A lone arginine, set on a loop, stands out in a site made largely of alanine-rich helices. The site belongs to a DUF732 domain-containing protein from Actinomycetes, the target of a 92-residue minibinder.

Target sequence: MKRLLLLAGLSAMVGLAAPAHAAPSGVDGQFLATLSGAGLSHRASDQATVSAGRAVCQLMDAGLSPMDTVVAVQATNPGFTIQTAGQFAAISTAHYCPEHM

Starting binder: DDDDDDDDEAKELAKAAKEAIDELEEAVEEAAEEAEDDEEIAEDFNYLIDLIKHFKDFMNKSKMSPRTKVLIADFNLKVVFEDFEDVKARAA

In silico complex, binder last:
């Protein structure tokens, strides 16, 4: 896992033994899959999406109310309704900081 | 609600964040020009530009405290920067 940089050229050999699709990490992969299933697929990268999800937790840790956090998500995502921003924040919280639920 | 010392400091930080957001916007615009031949990459950069403009409009119109705005600006910069770095990697 921590040696993924060295093994990038060997992924073809690993594919025979590994039945699952590789995810960036366990919780990050689960987060991205949940977003996709909810119809929140991002045009941007998986890494940026994960960073946004973890940043939701950072805002709440810094003292933002859940509603202000949802507004922040909406403010940084053109085309998000308040409902869509709320879904993103809830999924982020459930995966990265469930203590804020 | 109204903490005068925090309010003044937060206003300066919000101004600095706006300047950082403007610099990031310029960098994304430059990258988008370099990637014009790749429609998918260009669309991703143009989305980031739209995101930045959308956020700047929020910062100008929001009634949230300056302190809250600084936290949200930090959030926006993190999200945009991560996405920008990833799109650049795909464009390379």
């Amino acid at each position: 896992m921590k040696r993924l940089l060295l093994l990038a050229g060997l992924s073809a050999m690993v594919g025979l033994a590994a039945p699952a699709h590789a995810a960036p990490s366990g919780v990050d992969g689960q987060f991205l899959a949940t977003l996709s299933g909810a119809g929140l697929s991002h045009r941007a990268s998986d890494q940026a999406t994960v960073s946004a999800g973890r940043a939701v937790c950072q805002l709440m840790d810094a003292g933002l109310s859940p509603m202000d956090t949802v507004v922040a998500v909406q403010a940084t995502n053109p085309g998000f309704t308040i409902q869509t921003a709320g879904q993103f924040a809830a999924i982020s919280t459930a995966h990265y900081c469930p203590e804020h639920m | 609600d109204d903490d005068d010392d925090d309010d003044d400091e937060a206003k300066e930080l919000a101004k600095a964040a706006k300047e950082a957001i403007d610099e990031l916007e310029e960098a994304v615009e430059e990258a988008a020009e370099e990637a014009e031949d790749d429609e998918e990459i260009a669309e991703d950069f143009n989305y980031l530009i739209d995101l930045i403009k959308h956020f700047k409009d929020f910062m100008n119109k929001s009634k949230m405290s300056p302190r809250t705005k600084v936290l949200i600006a930090d959030f926006n910069l993190k999200v945009v920067f991560e996405d920008f770095e990833d799109v650049k990697a795909r464009a390379a």

All structures here are models, and every verdict on binding is a prediction drawn from them, not a measurement.

The binder starts with its second and third helices against the target. Its Leu51, His54, Phe55 and Phe58 cover the target stretch from Val71 to Pro78, while its Phe75 lies among target Ala52, Ala55, Ala72, Val73 and Thr76. Each mutant is built on, and compared with, the current lead, initially this design.

## Mutant 1

Q: What does N76H, in the binder's third helix, do?

A: Predicted binding is essentially unchanged, and the starting design stays. Asn76 rests against target Thr76, whereas histidine only grazes it. Binder Leu51 also loses Thr76, and binder His54 loses its hydrogen bond to the target Gln74 backbone, suggesting these contacts count for little.

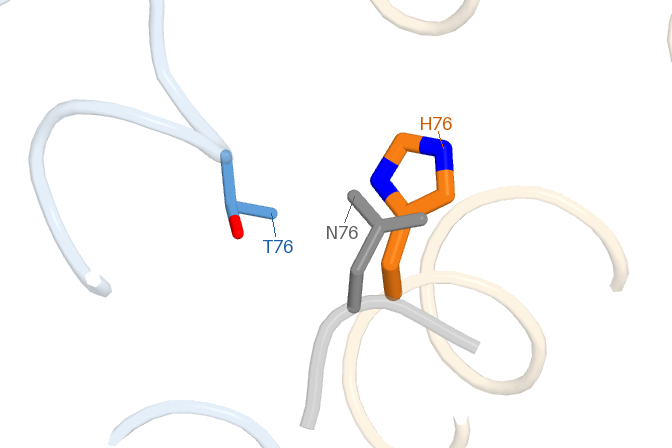
N76H beside target Thr76, with the old side chain gray, the new one orange and target residues blue, as in all close-ups. Dashes in these pictures mark polar contacts in a single prediction; the text follows the consensus of the predictions, so the two can differ.

## Mutant 2

Q: How does F58K+L71F+F75L+E82D fare?

A: Predicted affinity decreases, and the swaps are dropped. No reliable bound structure emerges. In the current lead, Phe58 covers target Val71 and Ala75, Leu71 meets target Ala62, Phe75 fills a nonpolar patch and Glu82 touches target Ala48. Removing two aromatic rings from greasy surfaces is a plausible cause, but no swap is isolated.

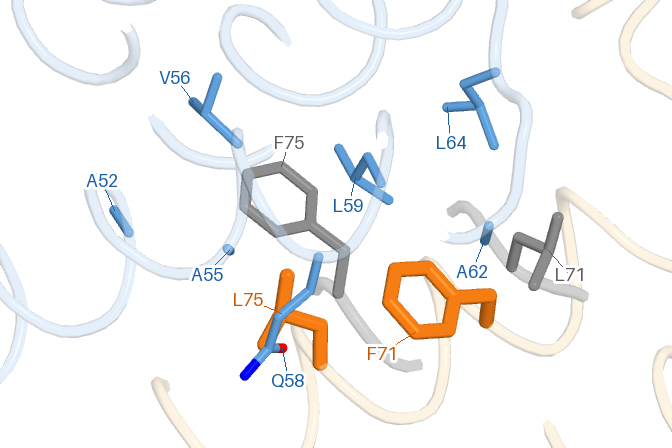
F75L and L71F near target Ala52, Ala55, Leu59 and Ala62.

## Mutant 3

Q: What follows from E82R, a charge reversal in the third helix?

A: It is disfavored by the calculation and set aside. Glu82 lies against target Ala48, while the arginine mutant cannot be placed with confidence. That modest contact does not explain the loss.

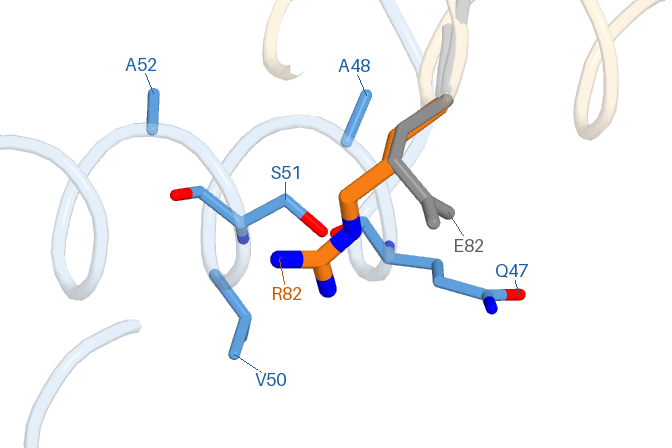
E82R superposed near target Gln47, Ala48 and Ser51.

## Mutant 4

Q: What is the effect of Y47W+L51N+F75Y, spanning both contact helices?

A: Predicted binding is greatly improved, and this becomes the current lead. Binder Tyr75 keeps the phenylalanine's contacts, adds target Val56 and Leu59, and hydrogen-bonds to the target Ala52 backbone. Tyrosine seems suited to a nonpolar pocket that offers one polar partner for its hydroxyl.

Trp47 lies against target Arg43, where Tyr47 met target His42. Asn51 keeps leucine's contact with target Pro78 and bonds to the target Thr76 backbone. Binder Asn76 and Asp83 also gain hydrogen bonds, to target Thr76 and the Ala44 backbone respectively. The three swaps share the credit.

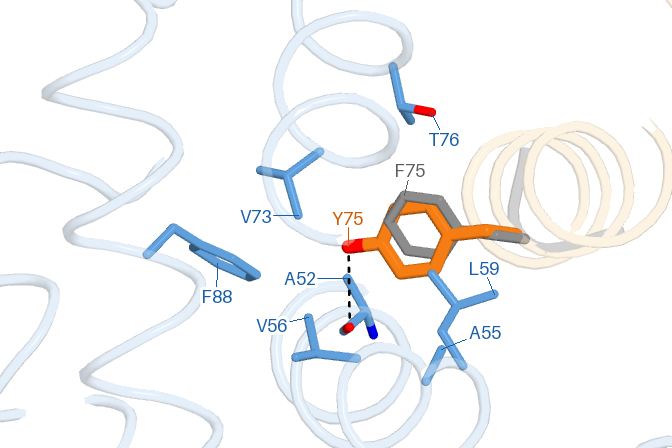
F75Y superposed among target Ala52, Ala55, Val56, Leu59 and Thr76.

## Mutant 5

Q: How does M64A+K78I+V80L compare with the current lead?

A: Predicted binding is much weaker, so none of it is kept. In the binder's loop, Ala64 loses methionine's contact with target Val71. Ile78 gives up lysine's contact with target Leu16 and cannot make its hydrogen bond to target Gln58. Leu80, larger than valine, reaches target Thr76, while binder Tyr75 and Val79 lose that residue. Crowding there may contribute.

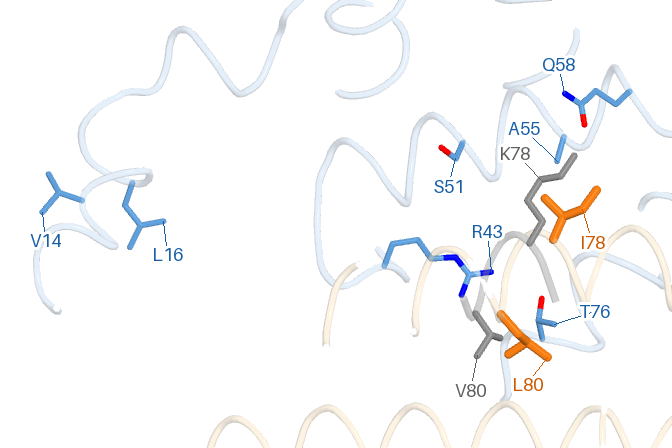
K78I and V80L near target Leu16, Gln58 and Thr76.

## Mutant 6

Q: What does H54Y, in the second helix, do?

A: Predicted affinity increases, and Tyr54 joins the current lead. Both rings rest on target Ala75 and Pro78, but tyrosine lacks histidine's hydrogen bond to the target Gln74 backbone. Binder Asn51 loses its backbone bond as well. A larger ring covering proline and alanine is probably worth more than those polar contacts.

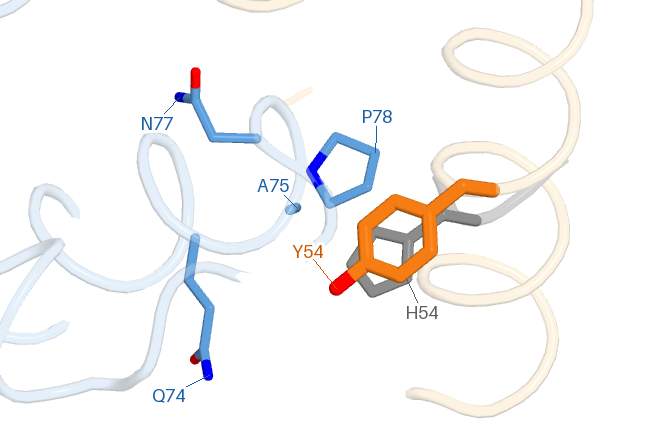
H54Y beside target Gln74, Ala75 and Pro78.

## Mutant 7

Q: What happens with N51T+I72L+Y75V+D83E?

A: The set is predicted to be strongly deleterious and is discarded. Val75 touches only target Ala55, giving up the rest of tyrosine's pocket and its hydrogen bond, and the binder shifts. Thr51 still meets target Pro78, Leu72 adds target Leu59, and Glu83 bonds to target Ser45 in place of Ala44. The emptied pocket is the likeliest cause, though four swaps arrive together.

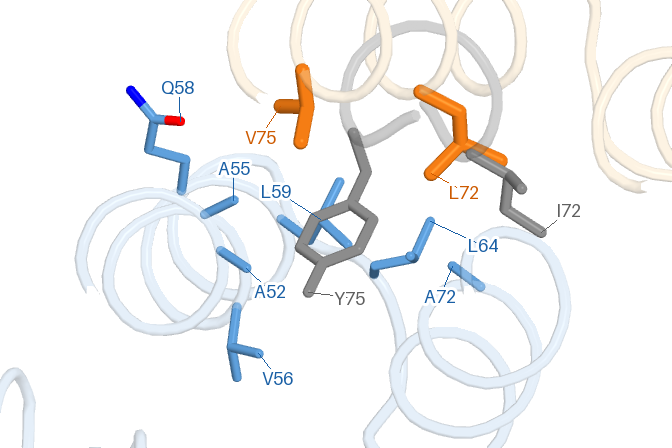
Y75V and I72L near target Ala52, Ala55, Leu59 and Ala72.

## Mutant 8

Q: What comes of shortening a second-helix acid with E43D?

A: The swap is predicted to be neutral and is not retained. Glu43 has no stable partner on the target, and Asp43 only brushes target Arg43. Binder Asp44 gains a salt bridge to that arginine, while binder Asp83 loses its contact with it and its bond to the target Ala44 backbone. These changes may cancel.

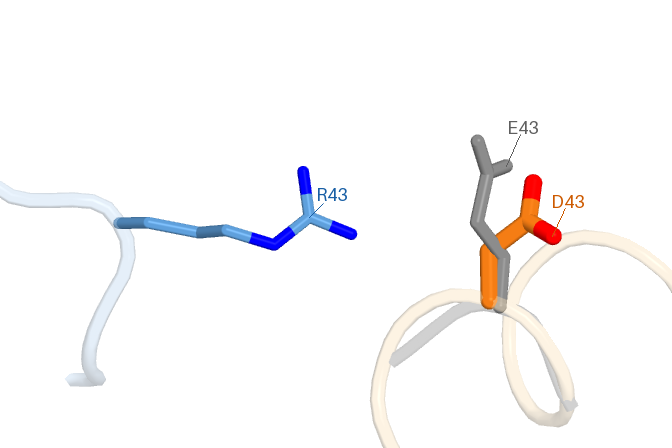
E43D superposed beside target Arg43.

## Mutant 9

Q: How does T68K+I72V+Y75L+D83W, all in the third helix, fare?

A: Predicted binding is sharply reduced, and the current lead stands. The modeled complex is too uncertain to read. Beforehand, Thr68 touches target Asp68, Ile72 meets target Ala72, Asp83 bonds to the target Ala44 backbone and Tyr75 fills its pocket. Leucine offers neither ring nor hydroxyl, a plausible cost, though the other swaps may matter too.

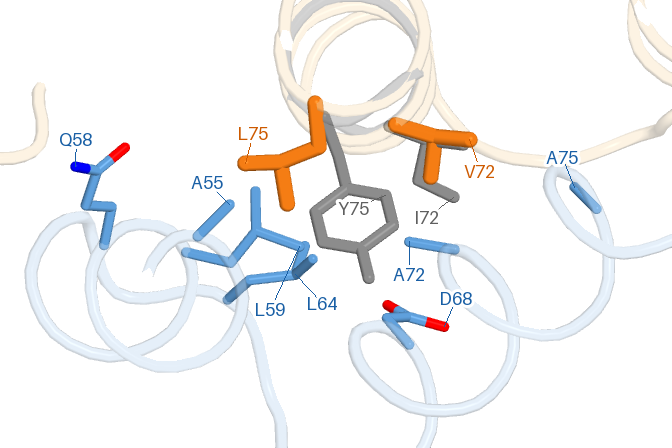
Y75L and I72V superposed near target Ala55, Leu59 and Ala72.

## Mutant 10

Q: What does removing a charge with D83Q do?

A: The calculation favors it, and Gln83 is carried forward. Aspartate touches target Arg43 and Ala44 and bonds to the latter's backbone; glutamine simply rests on Ala44. Meanwhile binder Asp44 forms a salt bridge with Arg43, perhaps because a competing acid is gone. That bridge also appears in neutral mutant 8, so it is at most a partial explanation.

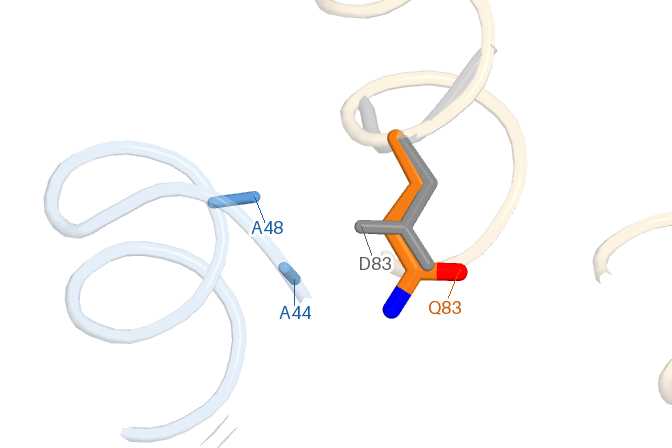
D83Q superposed beside target Ala44 and Ala48.

## Mutant 11

Q: What is the result of V80F, in the third helix?

A: Predicted affinity decreases steeply, so valine stays. Val80 makes no lasting target contact, and the mutant yields no trustworthy complex. Contacts cannot settle why, but a bulky ring may crowd the interface or the binder's own helices. Leucine here was also part of a disfavored set.

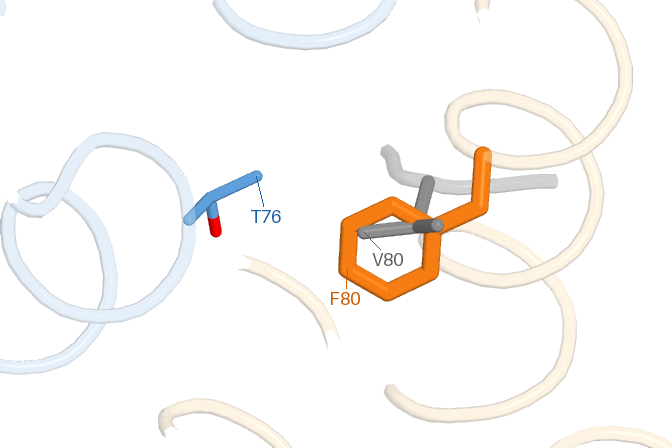
V80F near target Thr76.

## Mutant 12

Q: What does K78F, trading a charge for a ring, do?

A: Predicted binding is about the same, and the current lead keeps lysine. Lys78 hydrogen-bonds to target Gln58, whereas Phe78 lies on target Val14, Ser51 and Ala55. The binder shifts, and its Glu82 leaves target Ala48. The new packing seems only to repay what is lost.

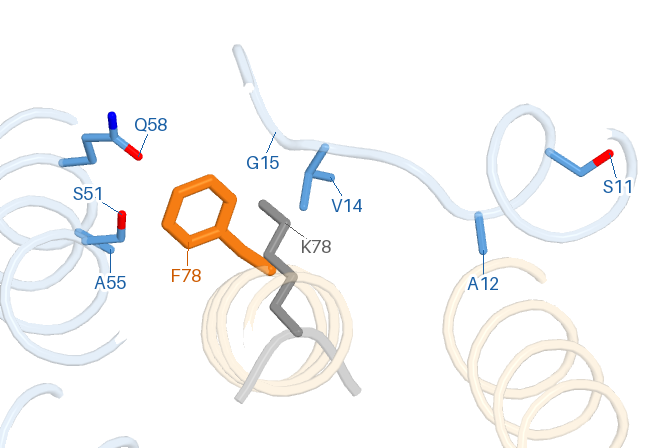
K78F among target Val14, Ser51, Ala55 and Gln58.

## Mutant 13

Q: How does N51Y, in the second helix, fare?

A: It is strongly disfavored by the calculation and not adopted. Asn51 sits against target Pro78, and with tyrosine no dependable binding arrangement is found. Leucine, asparagine and threonine all reach that proline, so the space may be too tight for a ring.

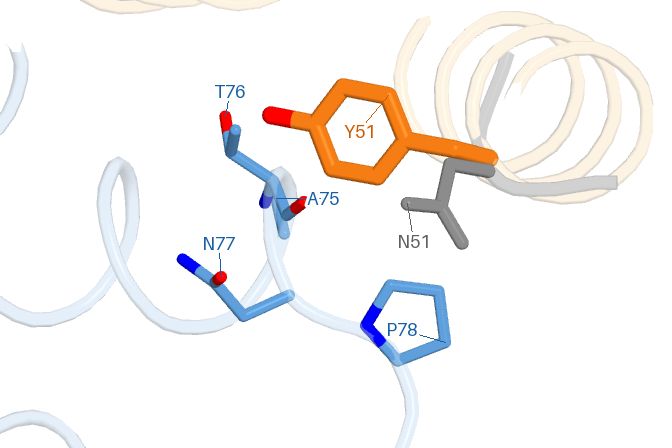
N51Y superposed near target Thr76 and Pro78.

## Mutant 14

Q: What follows from L24E+Y54K+F55L?

A: Predicted binding is far weaker, and the current lead is unchanged. The mutant's placement is uncertain. It lacks the Tyr54 ring over target Ala75 and Pro78 and the Phe55 ring on that alanine. Leu24, in the first helix, has no regular target contact, but a charge there might unsettle the binder's fold. These effects cannot be separated.

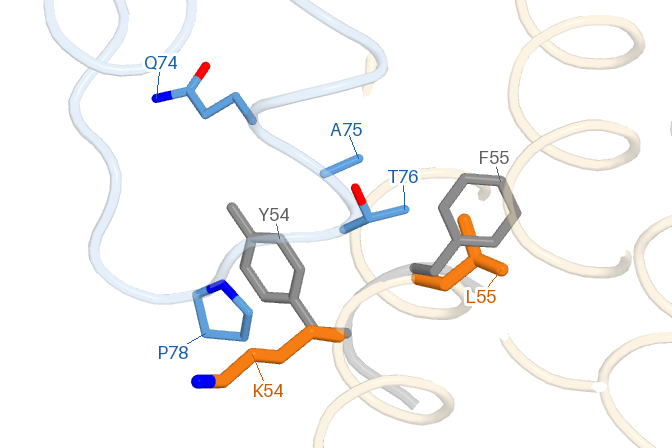
Y54K and F55L near target Ala75 and Pro78.

## Mutant 15

Q: What does M64F, in the binder's loop, do?

A: Predicted binding is effectively unchanged, so methionine remains. Met64 now only skims target Asp68 and Val71, while phenylalanine settles against Val71. This peripheral contact apparently adds little.

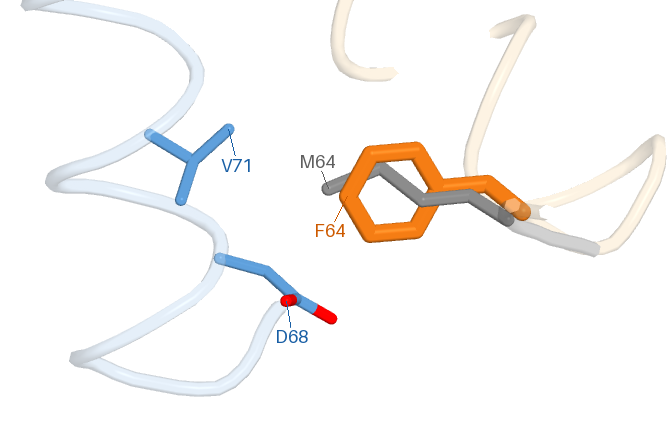
M64F beside target Asp68 and Val71.

## Mutant 16

Q: What happens with Y54R+M64I+Y75F+D86E?

A: Predicted affinity decreases greatly, and the swaps are rejected. No credible complex is obtained. Arg54 removes the ring from target Pro78, Phe75 lacks the hydroxyl for the target Ala52 backbone, and Glu86 lengthens an acid bonded to target Ser45; Met64 had little contact to lose. Since the starting design accommodates Phe75, the missing hydroxyl may not be the whole story.

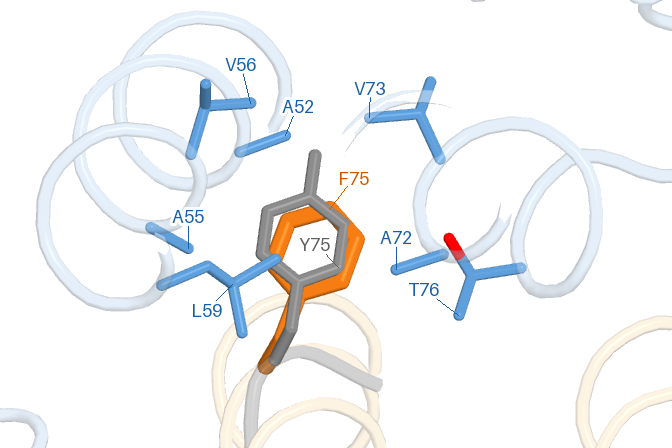
Y75F among target Ala52, Ala55, Val56, Leu59 and Thr76.

## Mutant 17

Q: What is the effect of E36K+E43D+K78F+F81Q?

A: The combination is predicted to be beneficial and becomes the current lead. The binder shifts: its Asp43 makes a backbone hydrogen bond with target Arg43, and its Arg67 bonds to the target Ala62 backbone. Phe78 trades lysine's bond to target Gln58 for packing on target Ser51 and Ala55.

Binder position 36, in a loop, has no steady target contact before or after, and Gln81 loses phenylalanine's faint touch on target Ala8. E43D and K78F were each neutral alone, so the gain may come from their pairing or from the other two swaps.

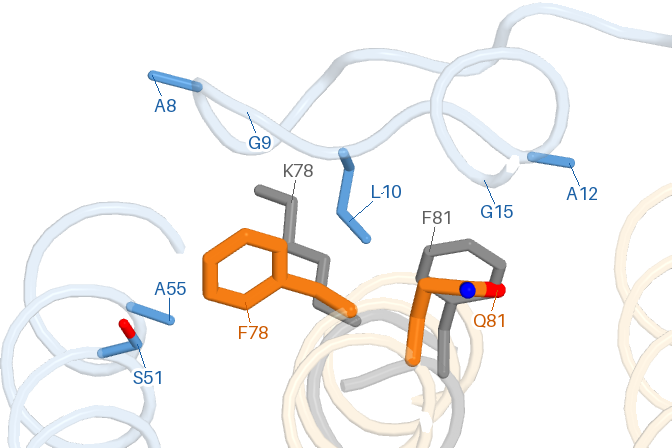
K78F and F81Q near target Ala8, Ser51 and Ala55.

## What the target wants

Mutant 17 is the best design overall, with a confidently modeled interface and far stronger predicted binding than the start. It carries E36K+E43D+Y47W+L51N+H54Y+F75Y+K78F+F81Q+D83Q.

Final binder: DDDDDDDDEAKELAKAAKEAIDELEEAVEEAAEEAKDDEEIADDFNWLIDNIKYFKDFMNKSKMSPRTKVLIADYNLFVVQEQFEDVKARAA

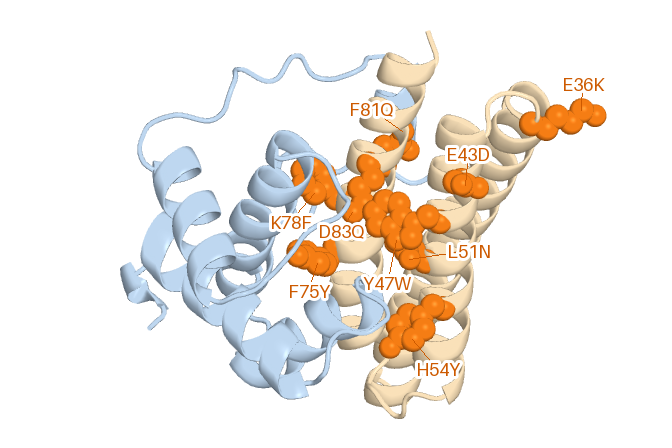
The final complex, with the target pale blue, the binder pale orange and side chains that differ from the start as orange spheres.

The predictions favor an aromatic residue at binder position 75, with tyrosine filling the pocket around target Ala55, Val56 and Leu59 and bonding to the Ala52 backbone. They also favor binder Tyr54, alongside Phe55 and Phe58, covering the target's nonpolar Val71, Ala75 and Pro78, with a compact residue at binder position 51.

At the target's Arg43 loop, the favored arrangement is binder Trp47 for packing, Asp44 for a salt bridge and uncharged Gln83 on target Ala44. Binder positions 64, 76 and 78 tolerate some variety.

The calculations argue against large rings at binder positions 51 and 80, and against arginine at 82. Every mutant with an aliphatic residue at 75, or a positive charge at 54 or 58, is also disfavored, although each carries other swaps that may share the blame.